Side-chain replacements in a nanobody against the DisA DAC domain

The target is the DAC domain of the DNA integrity scanning protein DisA from Acetivibrio thermocellus.

Target sequence: DDEIIEVLRMMAPGTSLREGLDNILLARTGALIVIGDSEKVLSLVDGGFYINKDYTPAHIYELAKMDGAIILSKDLKKILYANALLVPDTSIPTAETGTRHKTADRVAKQTGEVVVSISQRRNIITIYMGSRKYILRET

Starting nanobody, numbered sequentially along the chain: EVQLVESGGGLVQPGGSLRLSCAASGFTVRDALMSWVRQAPGKGLEWIGRIIVAGKVYYNPSLKSLVTISRDNSKNTLYLQMNSLRAEDTATYYCARDRPVVGSGNRLRYAPAYWGQGTTVTVSS

A model of the two together, with the target as the first chain:
Amino acid sequence: DDEIIEVLRMMAPGTSLREGLDNILLARTGALIVIGDSEKVLSLVDGGFYINKDYTPAHIYELAKMDGAIILSKDLKKILYANALLVPDTSIPTAETGTRHKTADRVAKQTGEVVVSISQRRNIITIYMGSRKYILRET
Amino acid sequence: EVQLVESGGGLVQPGGSLRLSCAASGFTVRDALMSWVRQAPGKGLEWIGRIIVAGKVYYNPSLKSLVTISRDNSKNTLYLQMNSLRAEDTATYYCARDRPVVGSGNRLRYAPAYWGQGTTVTVSS
């Protein structure tokens, strides 16, 4: 559907979001990023800080060093929350094996929001959207 | 319309137990953060605890040994089990649906936003 094409466009090489994601990937810090701060998303959070700071690749890079997730505004202009521990319903099935990827998959299925997981050990960025999964590889 | 209806209150002797129910409509309890709150006569509101979507429960530390919060998702109902009741537990007990708020120090917190009418528990010999 056109929805997934728009999501992939937001993360295309050359975009500001992709620059931030690539910096995190190269730093090997890992990350868990939710695009959208709907009540559904925020209801899954334990902890977290509201920061409401303009998105830049440098800002997300530094915040990704913290534990927990980063929550961006839907329009990608703001980093709204950081250090947000996501606690989704564990009965939601997932084929993922790592804790971060399991959480991302479940949150995406539970909320319908786009969730980005960046592997700490592998050179991949994974996008979860509903029941769909897309892998972006390092170029 | 969000509606919350508490029931199960009444007169109970000291040392007794009571289970309160909160029937919800207009939303799914499983998908929400839900709290119990009480107000003793002439006193302010006292938060009892919250169940999060994943099922973990967080309690007011001063009440943790006395209460248990649970839910039955098939009945869309939240429960408060109270044991070893004392006169100071006399209060109106409210069920609430919480919403995210920004608290002190910019920390994300949750606070009751939608309330029921309450059910009164009287602990008296």
């Amino acid at each position: 559907d056109d929805e997934i094409i728009e999501v992939l466009r937001m993360m295309a090489p050359g975009t500001s979001l992709r620059e931030g994601l690539d910096n995190i990937l190269l730093a090997r810090t890992g990350a868990l990023i939710v695009i959208g701060d709907s009540e559904k998303v925020l209801s899954l959070v334990d902890g977290g800080f509201y920061i409401n700071k303009d998105y830049t690749p440098a800002h997300i890079y530094e915040l990704a060093k913290m534990d927990g997730a980063i929550i961006l505004s839907k329009d990608l202009k703001k980093i709204l929350y950081a250090n947000a521990l996501l606690v989704p319903d564990t009965s939601i099935p997932t084929a993922e094996t790592g804790t971060r990827h399991k959480t991302a998959d479940r949150v995406a299925k539970q909320t319908g929001e786009v969730v980005v997981s960046i592997s700490q050990r592998r050179n991949i960025i994974t996008i979860y959207m509903g029941s769909r999964k897309y892998i972006l590889r390092e170029t | 319309e969000v509606q919350l209806v508490e029931s199960g209150g009444g007169l109970v002797q000291p040392g007794g137990s009571l289970r309160l129910s909160c029937a919800a409509s207009g939303f799914t309890v499983r998908d929400a953060l839900m709290s119990w709150v009480r107000q003793a006569p002439g006193k302010g509101l006292e938060w009892i605890g919250r169940i999060i979507v994943a099922g973990k429960v967080y309690y007011n530390p001063s009440l943790k040994s006395l209460v248990t919060i649970s839910r039955d998702n098939s009945k869309n109902t939240l429960y408060l089990q109270m044991n070893s009741l004392r006169a100071e537990d006399t209060a109106t007990y409210y069920c609430a649906r919480d919403r995210p708020v920004v608290g002190s120090g910019n920390r994300l917190r949750y606070a009751p936003a939608y309330w029921g009418q309450g059910t009164t528990v009287t602990v008296s010999s």

All structures and outcomes here are computed predictions, and none has been tested by experiment.

The first candidate carries V102W in the binder's CDR3, where valine rests against target Y50. Applied to this binder, V102W is predicted to be highly detrimental to binding, so the starting sequence remains the working design. The variant has no reliable placement on the target. A likely reason is that the space beside Y50 suits a small branched side chain and cannot hold an indole ring.

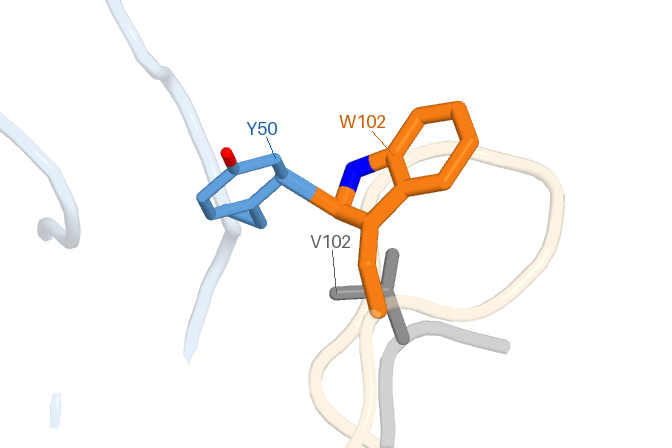
V102W beside target Y50, with the old side chain in gray, the new one in orange and target residues in blue. Only one of the repeated predictions is pictured each time, with dashes for its possible hydrogen bonds; a bond that most other predictions lack is treated as absent in the text.

Next comes I52N in CDR2, replacing an isoleucine that only grazes target V87. For this variant, predicted affinity stays about level, and the working design is kept. The asparagine brushes target S43 and V87, and contacts appear elsewhere, including a hydrogen bond from binder R107 to target N83. Position 52 probably buries too little surface for a polar replacement to cost much.

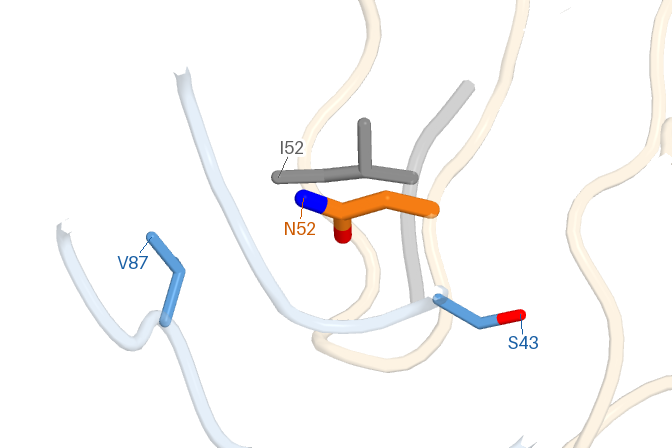
I52N with target S43 and V87.

R30G+V102W combines the tryptophan at 102, where valine meets target Y50, with removal of a CDR1 arginine that forms a salt bridge to target D89 and a hydrogen bond to S91. The pair greatly destabilizes the modelled complex and is dropped. No dependable pose emerges. Since V102W does this alone, the candidate says little about R30G.

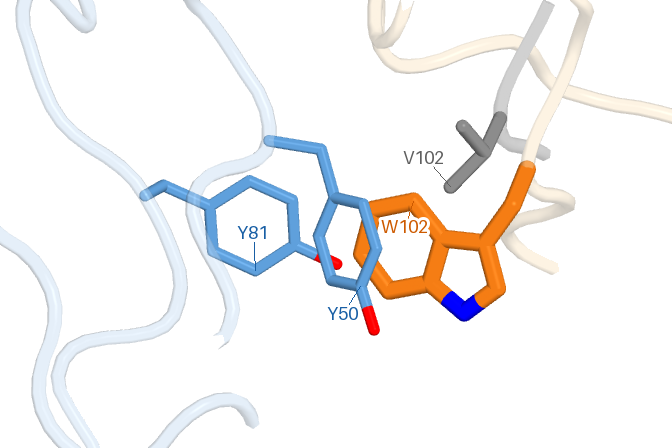
V102W in this pair, with target Y50 and Y81.

R99Y replaces a CDR3 arginine that makes a salt bridge with target E39. The binder carrying it is predicted to underperform the working design by a wide margin and is set aside. Its position on the target is uncertain, so new contacts cannot be read. Tyrosine has no positive charge to offer the glutamate, which plausibly accounts for the loss.

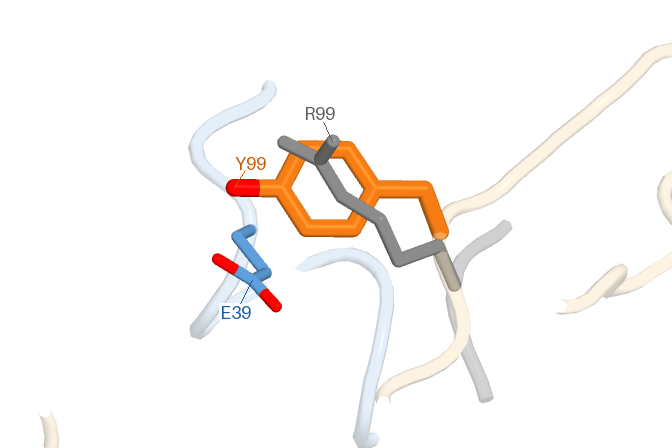
R99Y with target E39.

V53Y+Y110W enlarges two side chains. Binder V53 in CDR2 lies against target L44, while binder Y110 in CDR3 packs against target L42 and hydrogen-bonds to the backbone of L42 and V45. In terms of predicted binding, the pair is neither a gain nor a loss, and it is not adopted. The new Y53 reaches target L44 and Q110, and W110 covers target L42 and S43 without the backbone hydrogen bonds. Binder D31 gains a salt bridge to target K40 as binder R30 loses its own to D89. Added packing may be offsetting lost polar contacts.

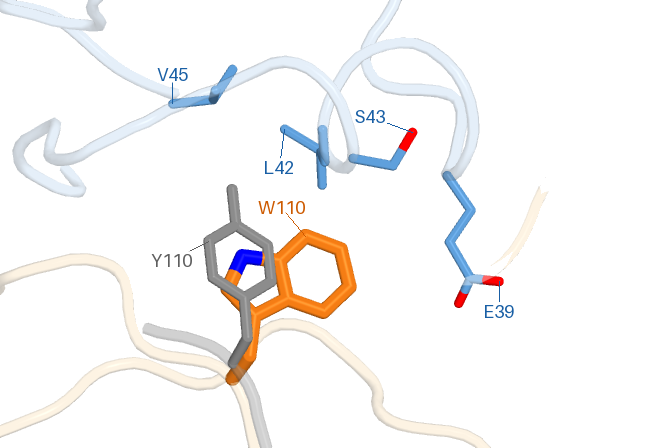
Y110W with target E39, L42, S43 and V45.

L33H+P100F changes a CDR1 leucine that touches target S43 and a CDR3 proline that sits against target E39 and L42. Together the replacements are predicted to be roughly neutral for binding, and the working design stands. H33 adds a hydrogen bond to the target's S43 backbone, and F100 reaches target L42, V45 and Y81. Binder L108 shifts from target V45 toward G47, G48 and F49. Meanwhile binder V53 leaves target L44 and binder Y110 loses its bond to V45, so gains and losses may again cancel.

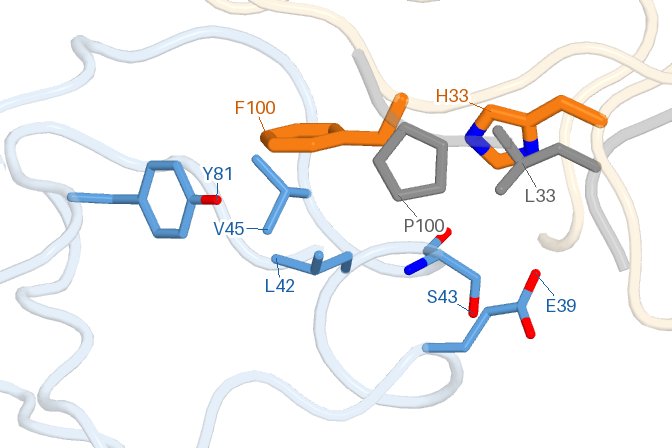
L33H+P100F with target E39, L42, S43, V45 and Y81.

Y110H puts a smaller ring in place of the tyrosine that touches target L42 and bonds to the backbone of L42 and V45. For this variant, predicted affinity falls sharply, and the working design is unchanged. No convincing bound arrangement is found. With proline still at binder position 100, histidine may be too small to supply the tyrosine's packing and reach.

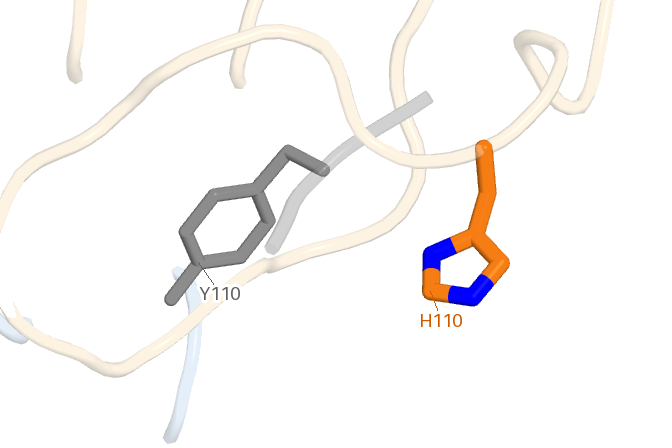
Y110H, with the old binder laid onto the new pose and no target residue near enough to draw.

P100L+Y110H makes the same replacement of the backbone-bonding tyrosine and also puts leucine where proline meets target E39 and L42. This pair greatly stabilizes the modelled complex and becomes the working design. L100 lies against target L42, V45 and Y81, and H110 hydrogen-bonds to the V45 backbone. Binder L108 again trades target V45 for G47, G48 and F49. The candidate differs from the previous one only by P100L, so leucine is what turns the result around when histidine is present. It probably fills the hydrophobic patch well enough to make a large ring at 110 unnecessary. Whether histidine itself helps is unknown, because leucine is never tried alongside the tyrosine.

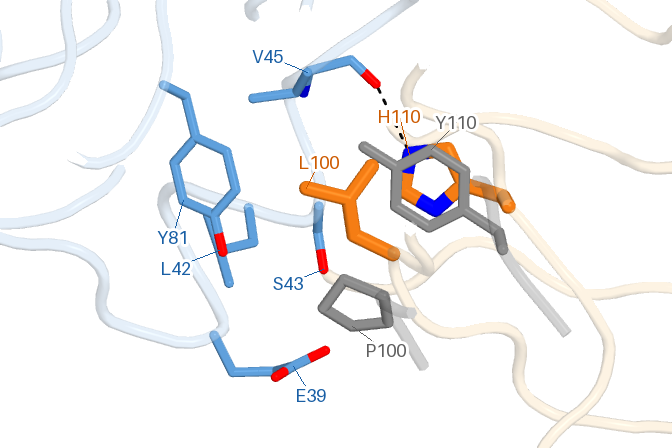
P100L+Y110H with target E39, L42, S43, V45 and Y81.

L33Y+L100V enlarges the residue against target S43 and shortens the one against target L42, V45 and Y81. This binder is expected to fall far short of the working design and is not kept. Y33 still touches S43 and adds a hydrogen bond to the V45 backbone, but V100 reaches only L42. Poorer filling of the hydrophobic patch is a reasonable explanation, although the bulk of Y33 could also contribute.

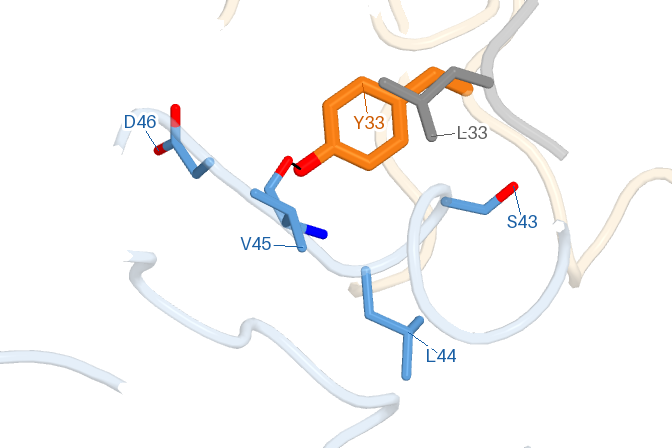
L33Y with target S43, L44, V45 and D46.

R30I+L33Q alters CDR1, where arginine engages target D89 and S91 and leucine touches target S43. For predicted binding, the pair is neither a step forward nor a step back, and the working design stays. I30 makes no lasting contact, while Q33 hydrogen-bonds to the S43 backbone. Binder D31 picks up a salt bridge to target K40 and a backbone hydrogen bond to S43, and binder H110 also meets S43. The arginine's contacts seem dispensable, at least when others form in their place.

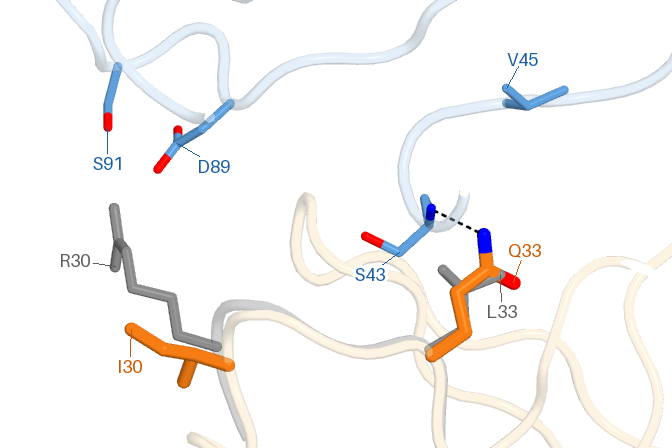
R30I+L33Q with target S43, V45, D89 and S91.

R99Y+R107W exchanges two CDR3 arginines for aromatics. In the working design, R99 only skims target E39, and R107 lies against target F49. The combination is predicted to be strongly detrimental and is discarded. Yet Y99 packs against and hydrogen-bonds to E39, W107 spreads over target G47, G48 and F49, and further hydrogen bonds appear elsewhere. These contacts do not explain the result. Losing positive charge may matter, as suspected for R99Y alone, but the two effects cannot be separated here.

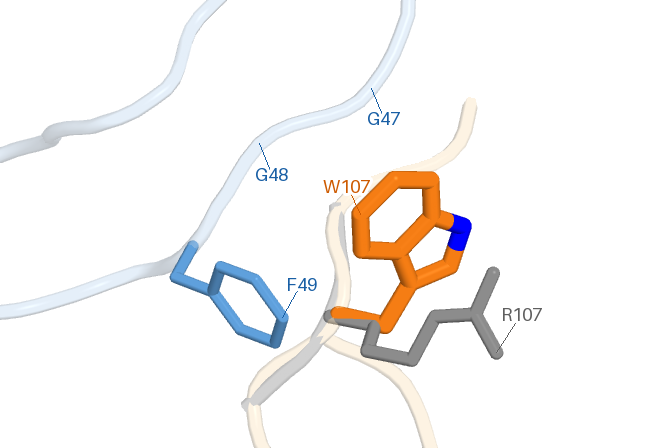
R107W with target G47, G48 and F49.

A54F adds a ring to a CDR2 alanine that lightly touches target V87, P88 and D89. Computed affinity falls relative to the working design, so alanine stays. F54 contacts target L44, P88, D89 and Q110, but binder V53 loses its packing against target S43 and L44, and binder R30 loses its salt bridge to D89. The ring appears to make room for itself at its neighbours' expense.

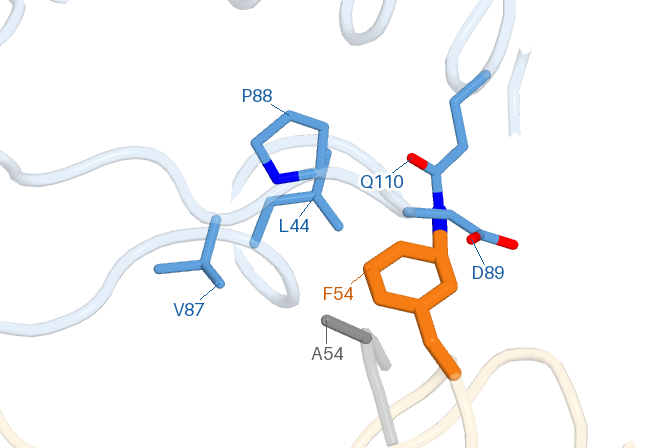
A54F with target L44, V87, P88, D89 and Q110.

I52R puts a long, charged side chain where isoleucine has marginal contact with target V87. It leaves the stability of the modelled complex about unchanged and is not carried forward. R52 hydrogen-bonds to the backbone of target V45 and lies against D46. The cost of desolvating and ordering a flexible arginine may use up what these contacts provide.

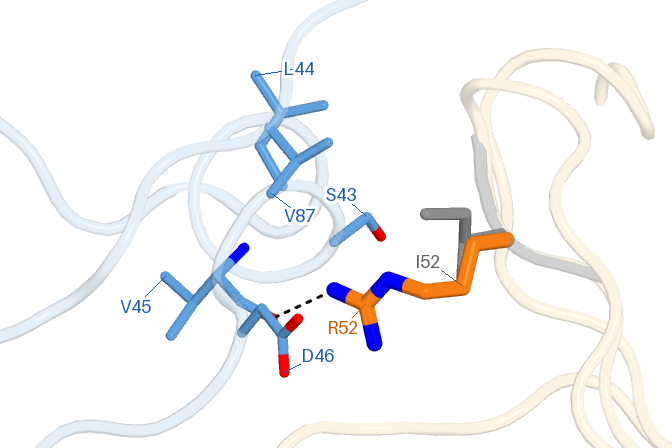
I52R with target S43, L44, V45, D46 and V87.

R107H replaces the arginine resting on target F49. The binder carrying it roughly matches the working design in predicted binding, and arginine is retained. Histidine rests on F49 too, suggesting that this contact depends more on side-chain surface than on a full positive charge.

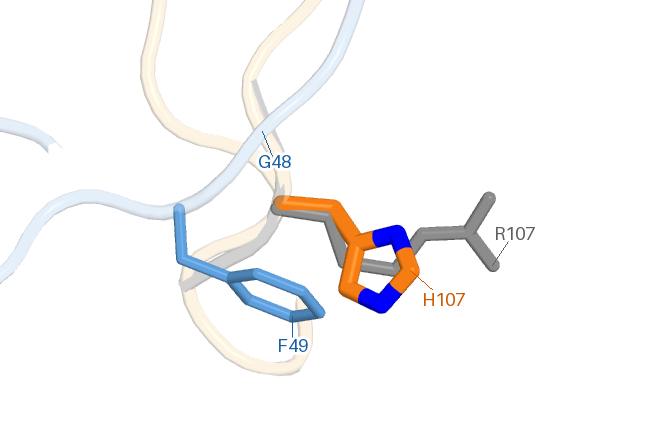
R107H with target G48 and F49.

L33V shortens the CDR1 side chain that touches target S43. In terms of predicted binding it is an improvement, and it joins the working design. Valine keeps the S43 contact, and the differences appear around it. Binder I52 settles against target V87, binder Y58 hydrogen-bonds to target D46, and binder H110 meets S43, although binder L100 loses target Y81. A smaller residue at 33 probably lets the neighbouring loops sit more snugly.

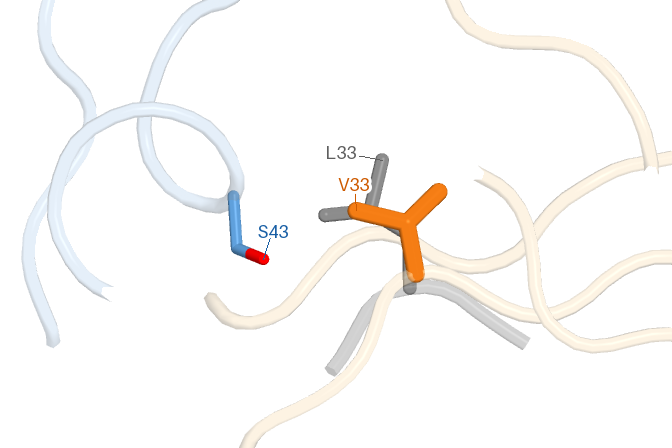
L33V with target S43.

V102Y+H110F replaces the valine against target Y50 and the histidine that touches target S43 and bonds to the V45 backbone. Applied to the working design, the pair is predicted to be severely detrimental and is left behind. No trustworthy pose results. Tyrosine may crowd Y50, as proposed for tryptophan, and a phenylalanine side chain cannot make the histidine's hydrogen bond. Either or both could be responsible.

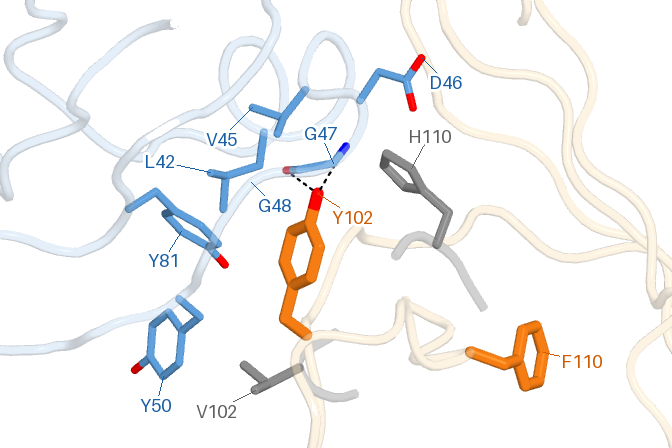
V102Y+H110F with target L42, V45, D46, G47, G48, Y50 and Y81.

V53P places proline in CDR2, where valine lies against target S43 and L44. Predicted affinity rises, and this candidate becomes the working design. Proline keeps both contacts, binder D31 gains a backbone hydrogen bond to S43, and binder Y58 loses its bond to target D46. That exchange does not clearly explain the gain. Proline restricts the backbone and may hold the loop in a shape that suits the target helix.

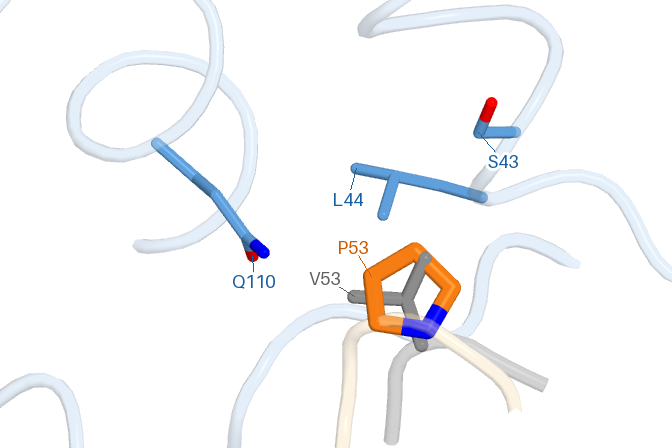
V53P with target S43, L44 and Q110.

The best design overall carries L33V+V53P+P100L+Y110H. It is predicted to bind far better than the starting nanobody, and its interface is modelled with confidence.

Final sequence: EVQLVESGGGLVQPGGSLRLSCAASGFTVRDAVMSWVRQAPGKGLEWIGRIIPAGKVYYNPSLKSLVTISRDNSKNTLYLQMNSLRAEDTATYYCARDRLVVGSGNRLRHAPAYWGQGTTVTVSS

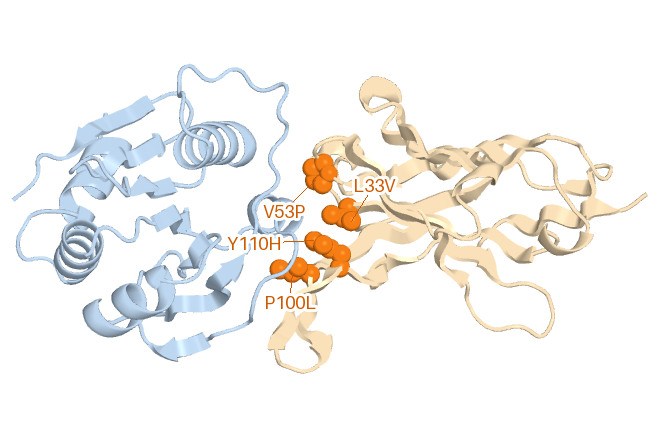
The whole final complex, with the target in pale blue, the binder in pale orange and side chains that differ from the start as orange spheres.

The predictions favor a binder whose CDR3 spans the target's helix at E39 to L44 and the following loop at V45 to Y50. On the helix side, they favor arginine at binder position 99 to pair with target E39, and leucine at 100 to cover target L42 and V45. Histidine at binder position 110 bonds to the target's V45 backbone, but is favored only in company with that leucine. Along the loop, a compact V102 on the binder meets target Y50, and binder N106 and L108 pair backbone to backbone with target Y50 and G48, respectively. The L108 side chain covers target G47 to Y50 and Y81, while either arginine or histidine at binder position 107 serves against target F49.

In CDR1 and CDR2, the predictions favor compact side chains near target S43 and L44, with valine at 33, proline at 53 and alanine at 54. Binder positions 30 and 52 appear more tolerant. The predictions argue against large aromatics at 102 or 54, against tyrosine in place of arginine at 99 and, less certainly, against shortening the leucine at 100. Extra contacts from a bulky side chain do not by themselves raise predicted affinity, so each replacement is best judged together with what happens to its neighbours.